The starting design was a 69-residue helical minibinder that lay against a largely helical surface of its target, an archaeal NurA domain-containing protein. The structures and binding effects described here are plausible, but all were computed and none measured.

Target sequence: MAEEAKELAELKKYLEERVTVLQRELDILRALLKLVDEALSKASFKPAFELLEPQPSAEENVMLVASRNGRVLGRMYVGPDYVRIEPSPEIAFDVNTPPFKAFFIDKVLEPMKAKDREAAEKGLLDPDRVMDYYVHTEGDILRYVLVKNVVDERRVRELRSAIRWTFERMLERMKR

Starting binder: SYEGMTPEERKIAEEIEFAIDFLQEMGEDNPEDVDEMFFRILRAAERALAEGDLERADRLVTKAMERLH

Predicted complex (target, then binder):
């Protein structure tokens, strides 16, 4: 009993020291990532990204957005810190069709942005790294959604599932 | 059941039903991103909706959404 308590106390001390080291390493890596982002902006990588025209891009990770019955509804292009969602060109998705605004925008994208804003207000996230999005239309027809500052694979999976669900429901509304 | 609901209440109930369907698919598509409590909340939301308790169903859907994030 006394020897086990001593061993546990030594383990606790080791773990506390380990946590402290890892937190310092995390802080350093975050600072380095920020410097890399600033350097990329100065080298004009961001202007090309901000000027994204509606054109097919052979980006590194292309994910199909397909309905459960296999119909291709669109494509999701996953970059290093962004996601671009393009509906299939043969489907004219009207952005006023539910549930695009009520669920995809208001229940998926806006909460992600709000969570990041809260983190930035607490000093846990650089304000320039807060998730944001842009919806590009021609008239009422969706051409693409650009979601910026997405590096988390969980968010990418959430976006893929969310847009698939959204496009399926929009398509059902359009067939009525 | 939706018996006795006004048209406005029925619309709200349908929106809650859509939200539950959305959350169910999200959890099924991404099982590594959710836990058992997430699905417990959804089942409770379904029960609340079936009982016509729209306020409780909406609160439970909101909690499930928060757990997803």
């Amino acid at each position: 009993m006394a020897e086990e308590a001593k061993e546990l106390a030594e383990l606790k001390k080791y773990l506390e020291e380990r946590v402290t080291v890892l937190q310092r390493e995390l802080d350093i890596l975050r600072a380095l990532l920020k410097l890399v982002d600033e350097a990329l902006s100065k080298a004009s990588f961001k202007p090309a990204f901000e000027l994204l025209e509606p054109q097919p891009s052979a980006e590194e990770n292309v994910m199909l957005v397909a309905s459960r019955n296999g119909r291709v509804l669109g494509r999701m292009y996953v970059g290093p810190d962004y996601v671009r969602i393009e509906p299939s060109p043969e489907i004219a998705f009207d952005v006023n069709t539910p549930p695009f605004k009520a669920f995809f925008i208001d229940k998926v994208l806006e909460p992600m942005k709000a969570k990041d804003r809260e983190a930035a207000e607490k000093g846990l996230l650089d304000p320039d790294r807060v998730m944001d999005y842009y919806v590009h239309t021609e008239g009422d027809i969706l051409r693409y959604v650009l979601v910026k500052n997405v590096v988390d694979e969980r968010r990418v999976r959430e976006l893929r599932s969310a847009i698939r669900w959204t496009f399926e429901r929009m398509l059902e509304r359009m067939k009525r | 059941s939706y018996e006795g609901m006004t048209p406005e209440e029925r619309k709200i109930a349908e929106e809650i039903e859509f939200a539950i369907d959305f959350l169910q698919e999200m959890g099924e598509d991404n099982p590594e991103d959710v836990d058992e409590m997430f699905f417990r909340i959804l089942r409770a939301a379904e029960r609340a909706l079936a009982e016509g308790d729209l306020e409780r169903a909406d609160r439970l859907v909101t909690k499930a959404m928060e757990r997803l994030h």

The binder's first helix supplied most of the interface. Its F18, A19 and F22 covered a hydrophobic patch around target F103 and W165, while its D21, E25 and D29, with E32 and D33 in the following loop, paired with target arginines. The binder's C-terminus made hydrogen bonds to target K115, R154 and E158. Each edit was made to the best binder so far, the incumbent, and judged against it.

The first edit, F18W in the first helix, raised predicted affinity greatly. The phenylalanine had rested against target F103 and W165. The tryptophan kept both and also reached P98, P99 and A102 in a target loop, suggesting that its larger ring system filled the patch more completely. Nearby contacts shifted, and binder D58 gained a salt bridge to target K107. This design became the incumbent.

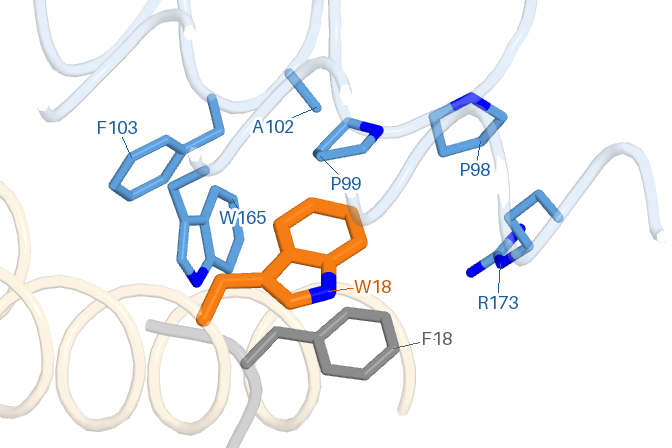
F18W, with the old side chain in gray, the new one in orange, and target residues including P98, P99, F103 and W165 in blue. These views use one predicted model apiece and draw its polar contacts as dashes; the text goes by what most predictions agree on, which may be fewer bonds.

E25K, further along that helix, likely disfavored complex formation, and by a wide margin. The glutamate had formed a salt bridge and a backbone hydrogen bond with target R68, although it lay near the like charge of target E168. With lysine, the binder could not be placed reliably. Repulsion from the surrounding arginines may have outweighed any attraction to E168, and E25 was retained.

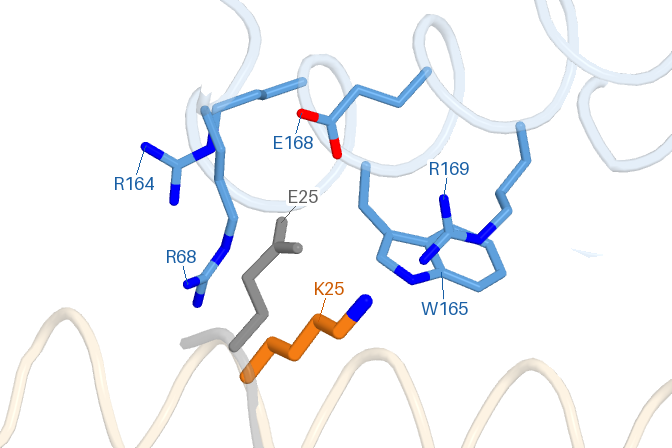
E25K beside target R68, R164, W165, E168 and R169.

With N30V swapped into the loop after the first helix, the design ended up a far weaker binder in the prediction. The asparagine had only grazed target R157, whereas the valine met target A43 in a different binding arrangement. So faint an original contact hardly explains the loss, though a β-branched residue may have suited the loop's shape poorly. The edit was dropped.

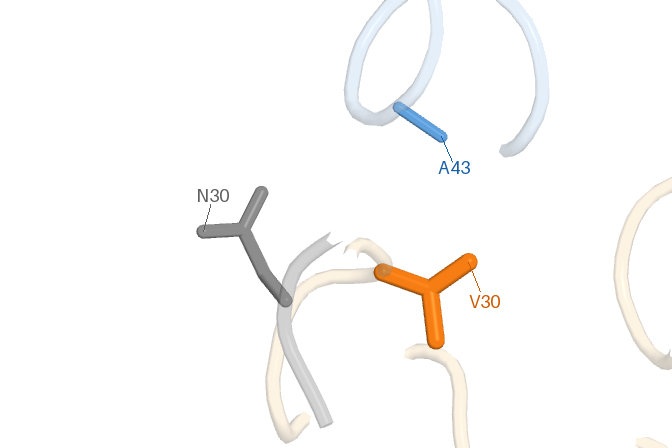
N30V near target A43, with the old binder laid onto the new pose.

The predicted outcome for W18V, with the incumbent as the point of comparison, was a large loss. Where tryptophan had spanned the target from P98 and P99 across F103 to W165, valine reached only W165, and binder M65 also lost touch with target F103. The order of valine, phenylalanine and tryptophan suggested that this site rewarded a broad aromatic surface. W18 stayed.

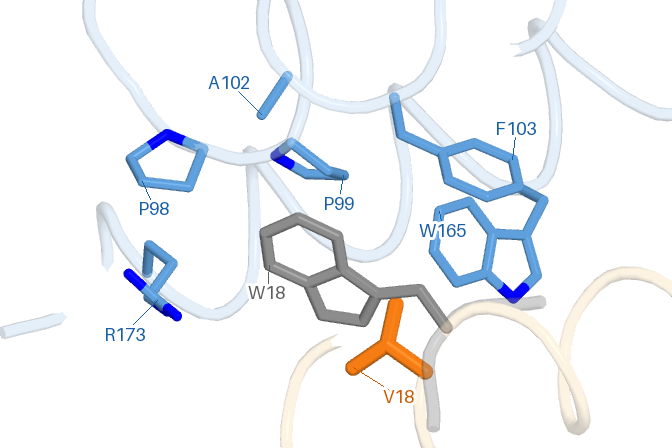
W18V among target P98, P99, A102, F103 and W165.

Given E25W, binding was expected to be essentially unaltered. The tryptophan lay against target R68, R164, W165 and E168, but the salt bridges from binder E25 and D29 to target R68 disappeared. Aromatic rings can stack well against arginine, so new packing may have offset the lost charge pairing. The incumbent stood.

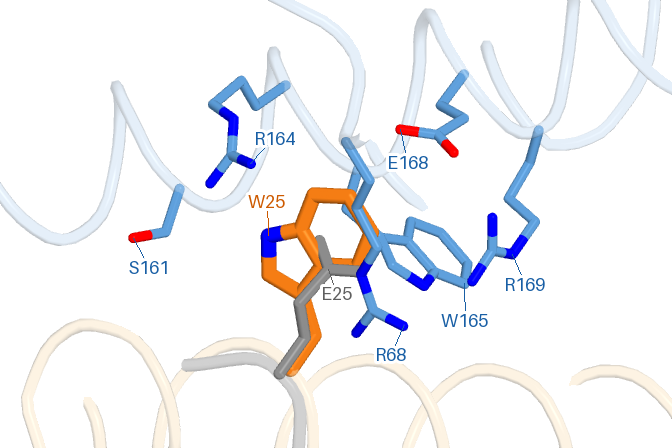
E25W with target R68, R164, W165 and E168.

With D33K in the binder's loop, binding would probably be severely compromised. The aspartate had formed a salt bridge with target R157, and the lysine variant yielded no dependable model of the complex. A positive charge facing target R154 and R157 presumably turned attraction into repulsion. D33 was kept.

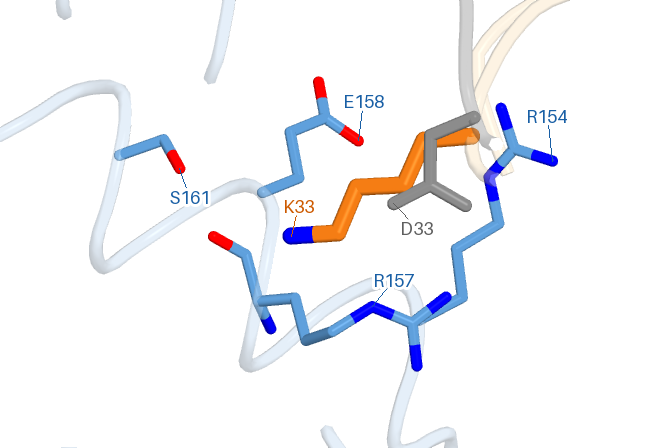
D33K laid onto the earlier design's pose, near target R154, R157, E158 and S161.

D58L, in the third helix, lowered predicted affinity. The aspartate had paired with target K107, while the leucine found no lasting partner. Binder W18 also slipped away from target A102 and F103 toward R173. Although the binder's loop gained contacts, the result suggested that the salt bridge had helped seat the wider interface. The edit was not kept.

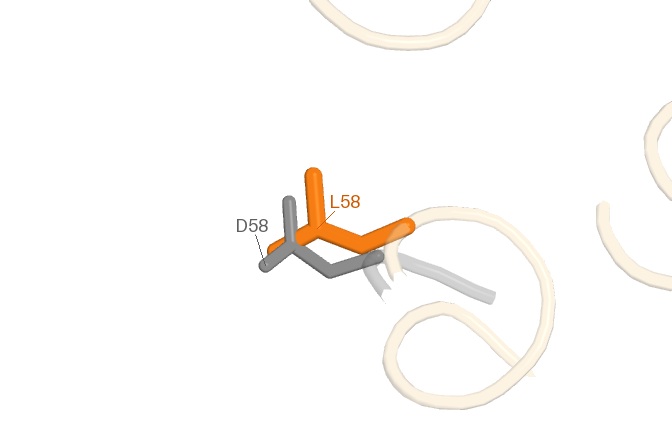
D58L, with the old binder laid onto the new pose and no target residue close enough to be drawn.

N30H likely favored complex formation. In place of the asparagine's glancing contact, the histidine settled against target R157, perhaps because a flat imidazole ring offered the arginine more surface. Set beside the valine result, this suggested that shape and polarity mattered more at this loop position than hydrophobicity. H30 joined W18 in the new incumbent.

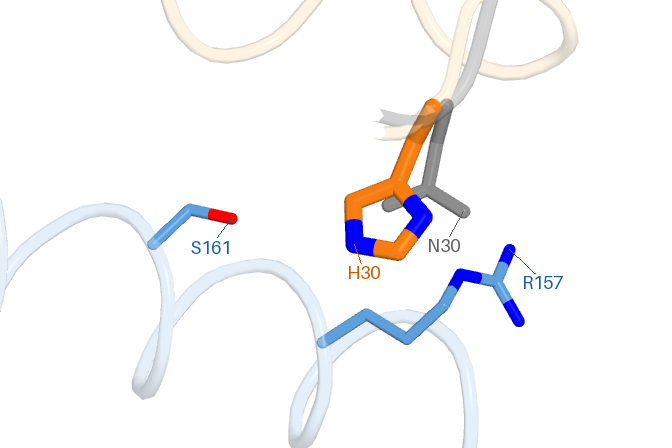
N30H beside target R157 and S161.

With M26Y swapped into the first helix, the design was predicted to bind much like the incumbent. Tyrosine preserved the methionine's packing against target E158 and S161 and added a hydrogen bond to target R157. Such a bond can bring little net benefit when it merely replaces bonds to water, which may have been the case here. M26 remained.

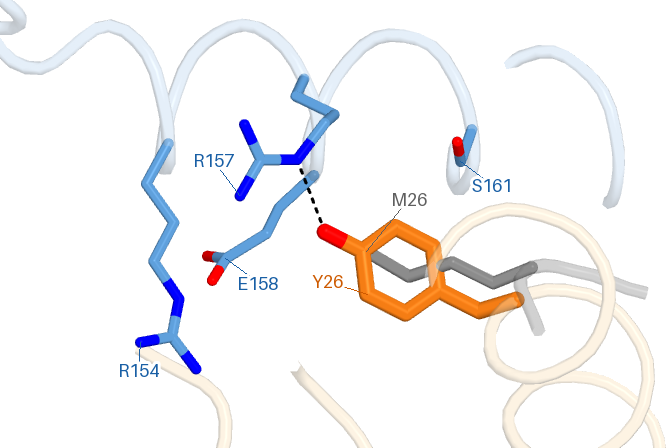
M26Y with target R154, R157, E158 and S161.

For E14W, early in the first helix, the computed outcome relative to the incumbent was a heavy loss. The glutamate had made a salt bridge with target R173. With tryptophan, the binder's position became too uncertain for contacts to show the cause, though a bulky ring may have fitted poorly at this edge of the interface. The edit was set aside.

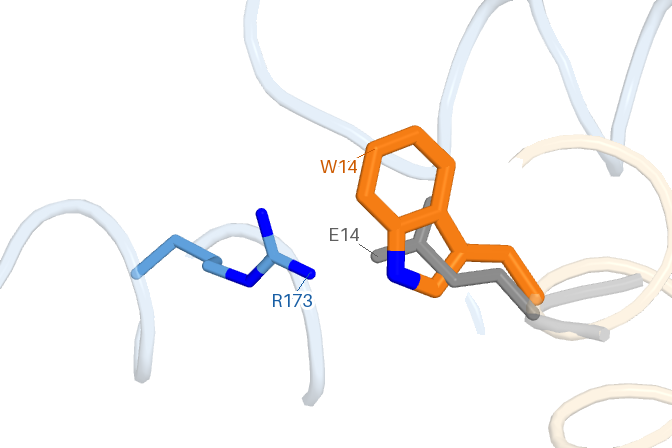
E14W laid onto the earlier design's pose, near target R173.

Given E66G, near the end of the third helix, binding was expected to improve. The glutamate had leaned on target P111, and the glycine merely brushed target K115, so the local contacts did not explain the gain. Binder H69, however, acquired hydrogen bonds to target R155 and the backbone of target K107. Removing the side chain may have given the C-terminus room or freedom to settle. G66 was carried forward.

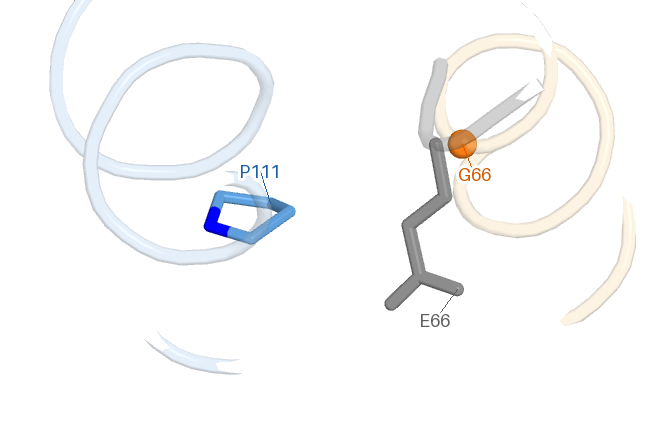
E66G next to target P111.

With E15I in the first helix, binding would probably be improved. The glutamate's salt bridge to target K107 gave way to nonpolar contact with the same residue, whose long hydrocarbon stem can suit isoleucine. Binder M65 also regained contact with K107, and the C-terminal hydrogen bonds rearranged, although binder W18 lost target A102. With binder D58 available to pair with the lysine's charge, another acid may have been less useful than packing. This design became the incumbent.

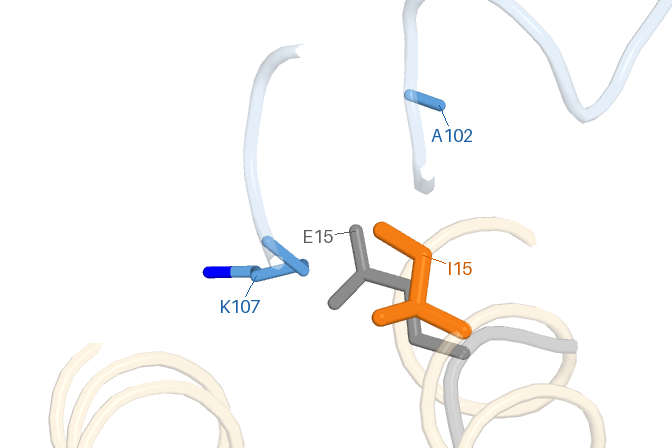
E15I beside target A102 and K107.

E14D left predicted affinity about unchanged. The shorter aspartate kept the negative charge but lost the salt bridge to target R173 and made no persistent contact. That bridge therefore seemed dispensable, and the earlier setback with tryptophan more likely reflected bulk or the removal of charge. The incumbent kept E14.

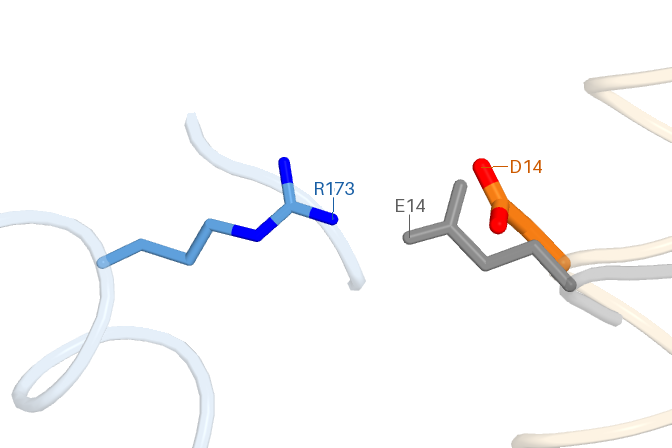
E14D near target R173.

E25F likely left complex formation largely unaffected. In this incumbent, the glutamate paired with target R164 and still lay near target E168. Phenylalanine instead rested against target R164 and W165, while binder D33 lost a salt bridge to target R154. As with tryptophan at this position, packing appeared to trade evenly for charge pairing, and the edit was not adopted.

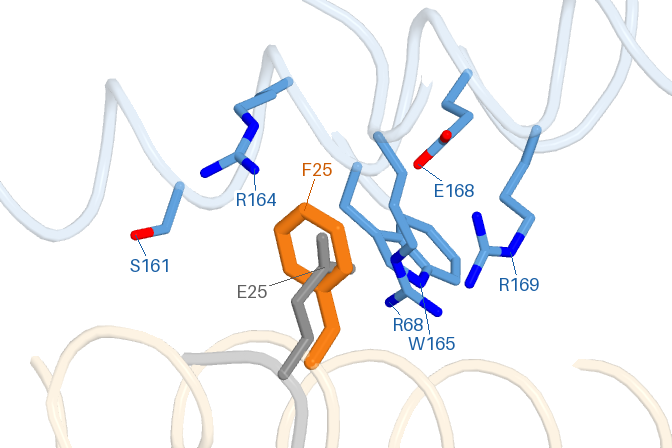
E25F among target R68, R164, W165 and E168.

The predicted outcome for H69Q at the C-terminus, set against the incumbent, was a wash. Glutamine retained the histidine's hydrogen bonds to target K115 and E158. It gave up contact with target P111 and a hydrogen bond to the backbone of target M112, but formed one to target R155. Either polar side chain seemed able to serve, and H69 stayed.

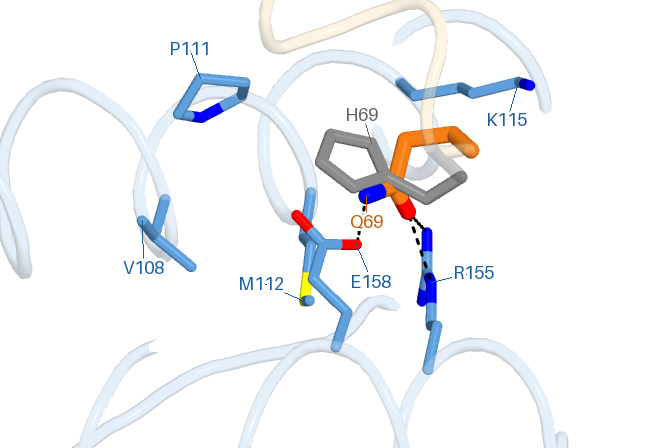
H69Q with target P111, M112, K115, R155 and E158.

The best design overall combined E15I, F18W, N30H and E66G, and was predicted to bind far better than the start, with a confidently modelled interface.

Final binder: SYEGMTPEERKIAEIIEWAIDFLQEMGEDHPEDVDEMFFRILRAAERALAEGDLERADRLVTKAMGRLH

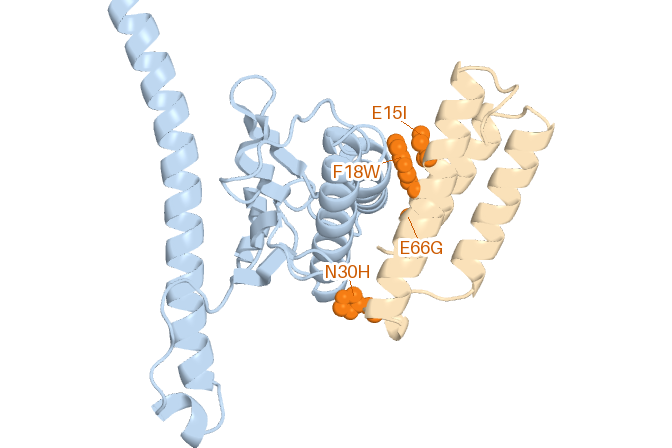
The whole final complex, with the target in pale blue, the binder in pale orange, and the side chains that differ from the start as orange spheres.

Taken together, the predictions favored a binder with an aromatic centre and an acidic rim. The centre called for tryptophan at binder position 18, spread over target P98, P99, F103 and W165, with binder F22 alongside, though that residue was never varied. Target K107 was best met by nonpolar isoleucine at binder position 15 together with aspartate at 58, and target R157 by histidine at binder position 30 and aspartate at 33. Glycine was preferred to glutamate at binder position 66, just ahead of a hydrogen-bonding C-terminus.

Other binder positions allowed some choice: glutamate or an aromatic at 25, methionine or tyrosine at 26, either acid at 14, and histidine or glutamine at 69. The predictions argued against lysine at 25 or 33, opposite the target's arginines, as well as valine at 18 or 30, tryptophan at 14, and leucine in place of the acid at 58.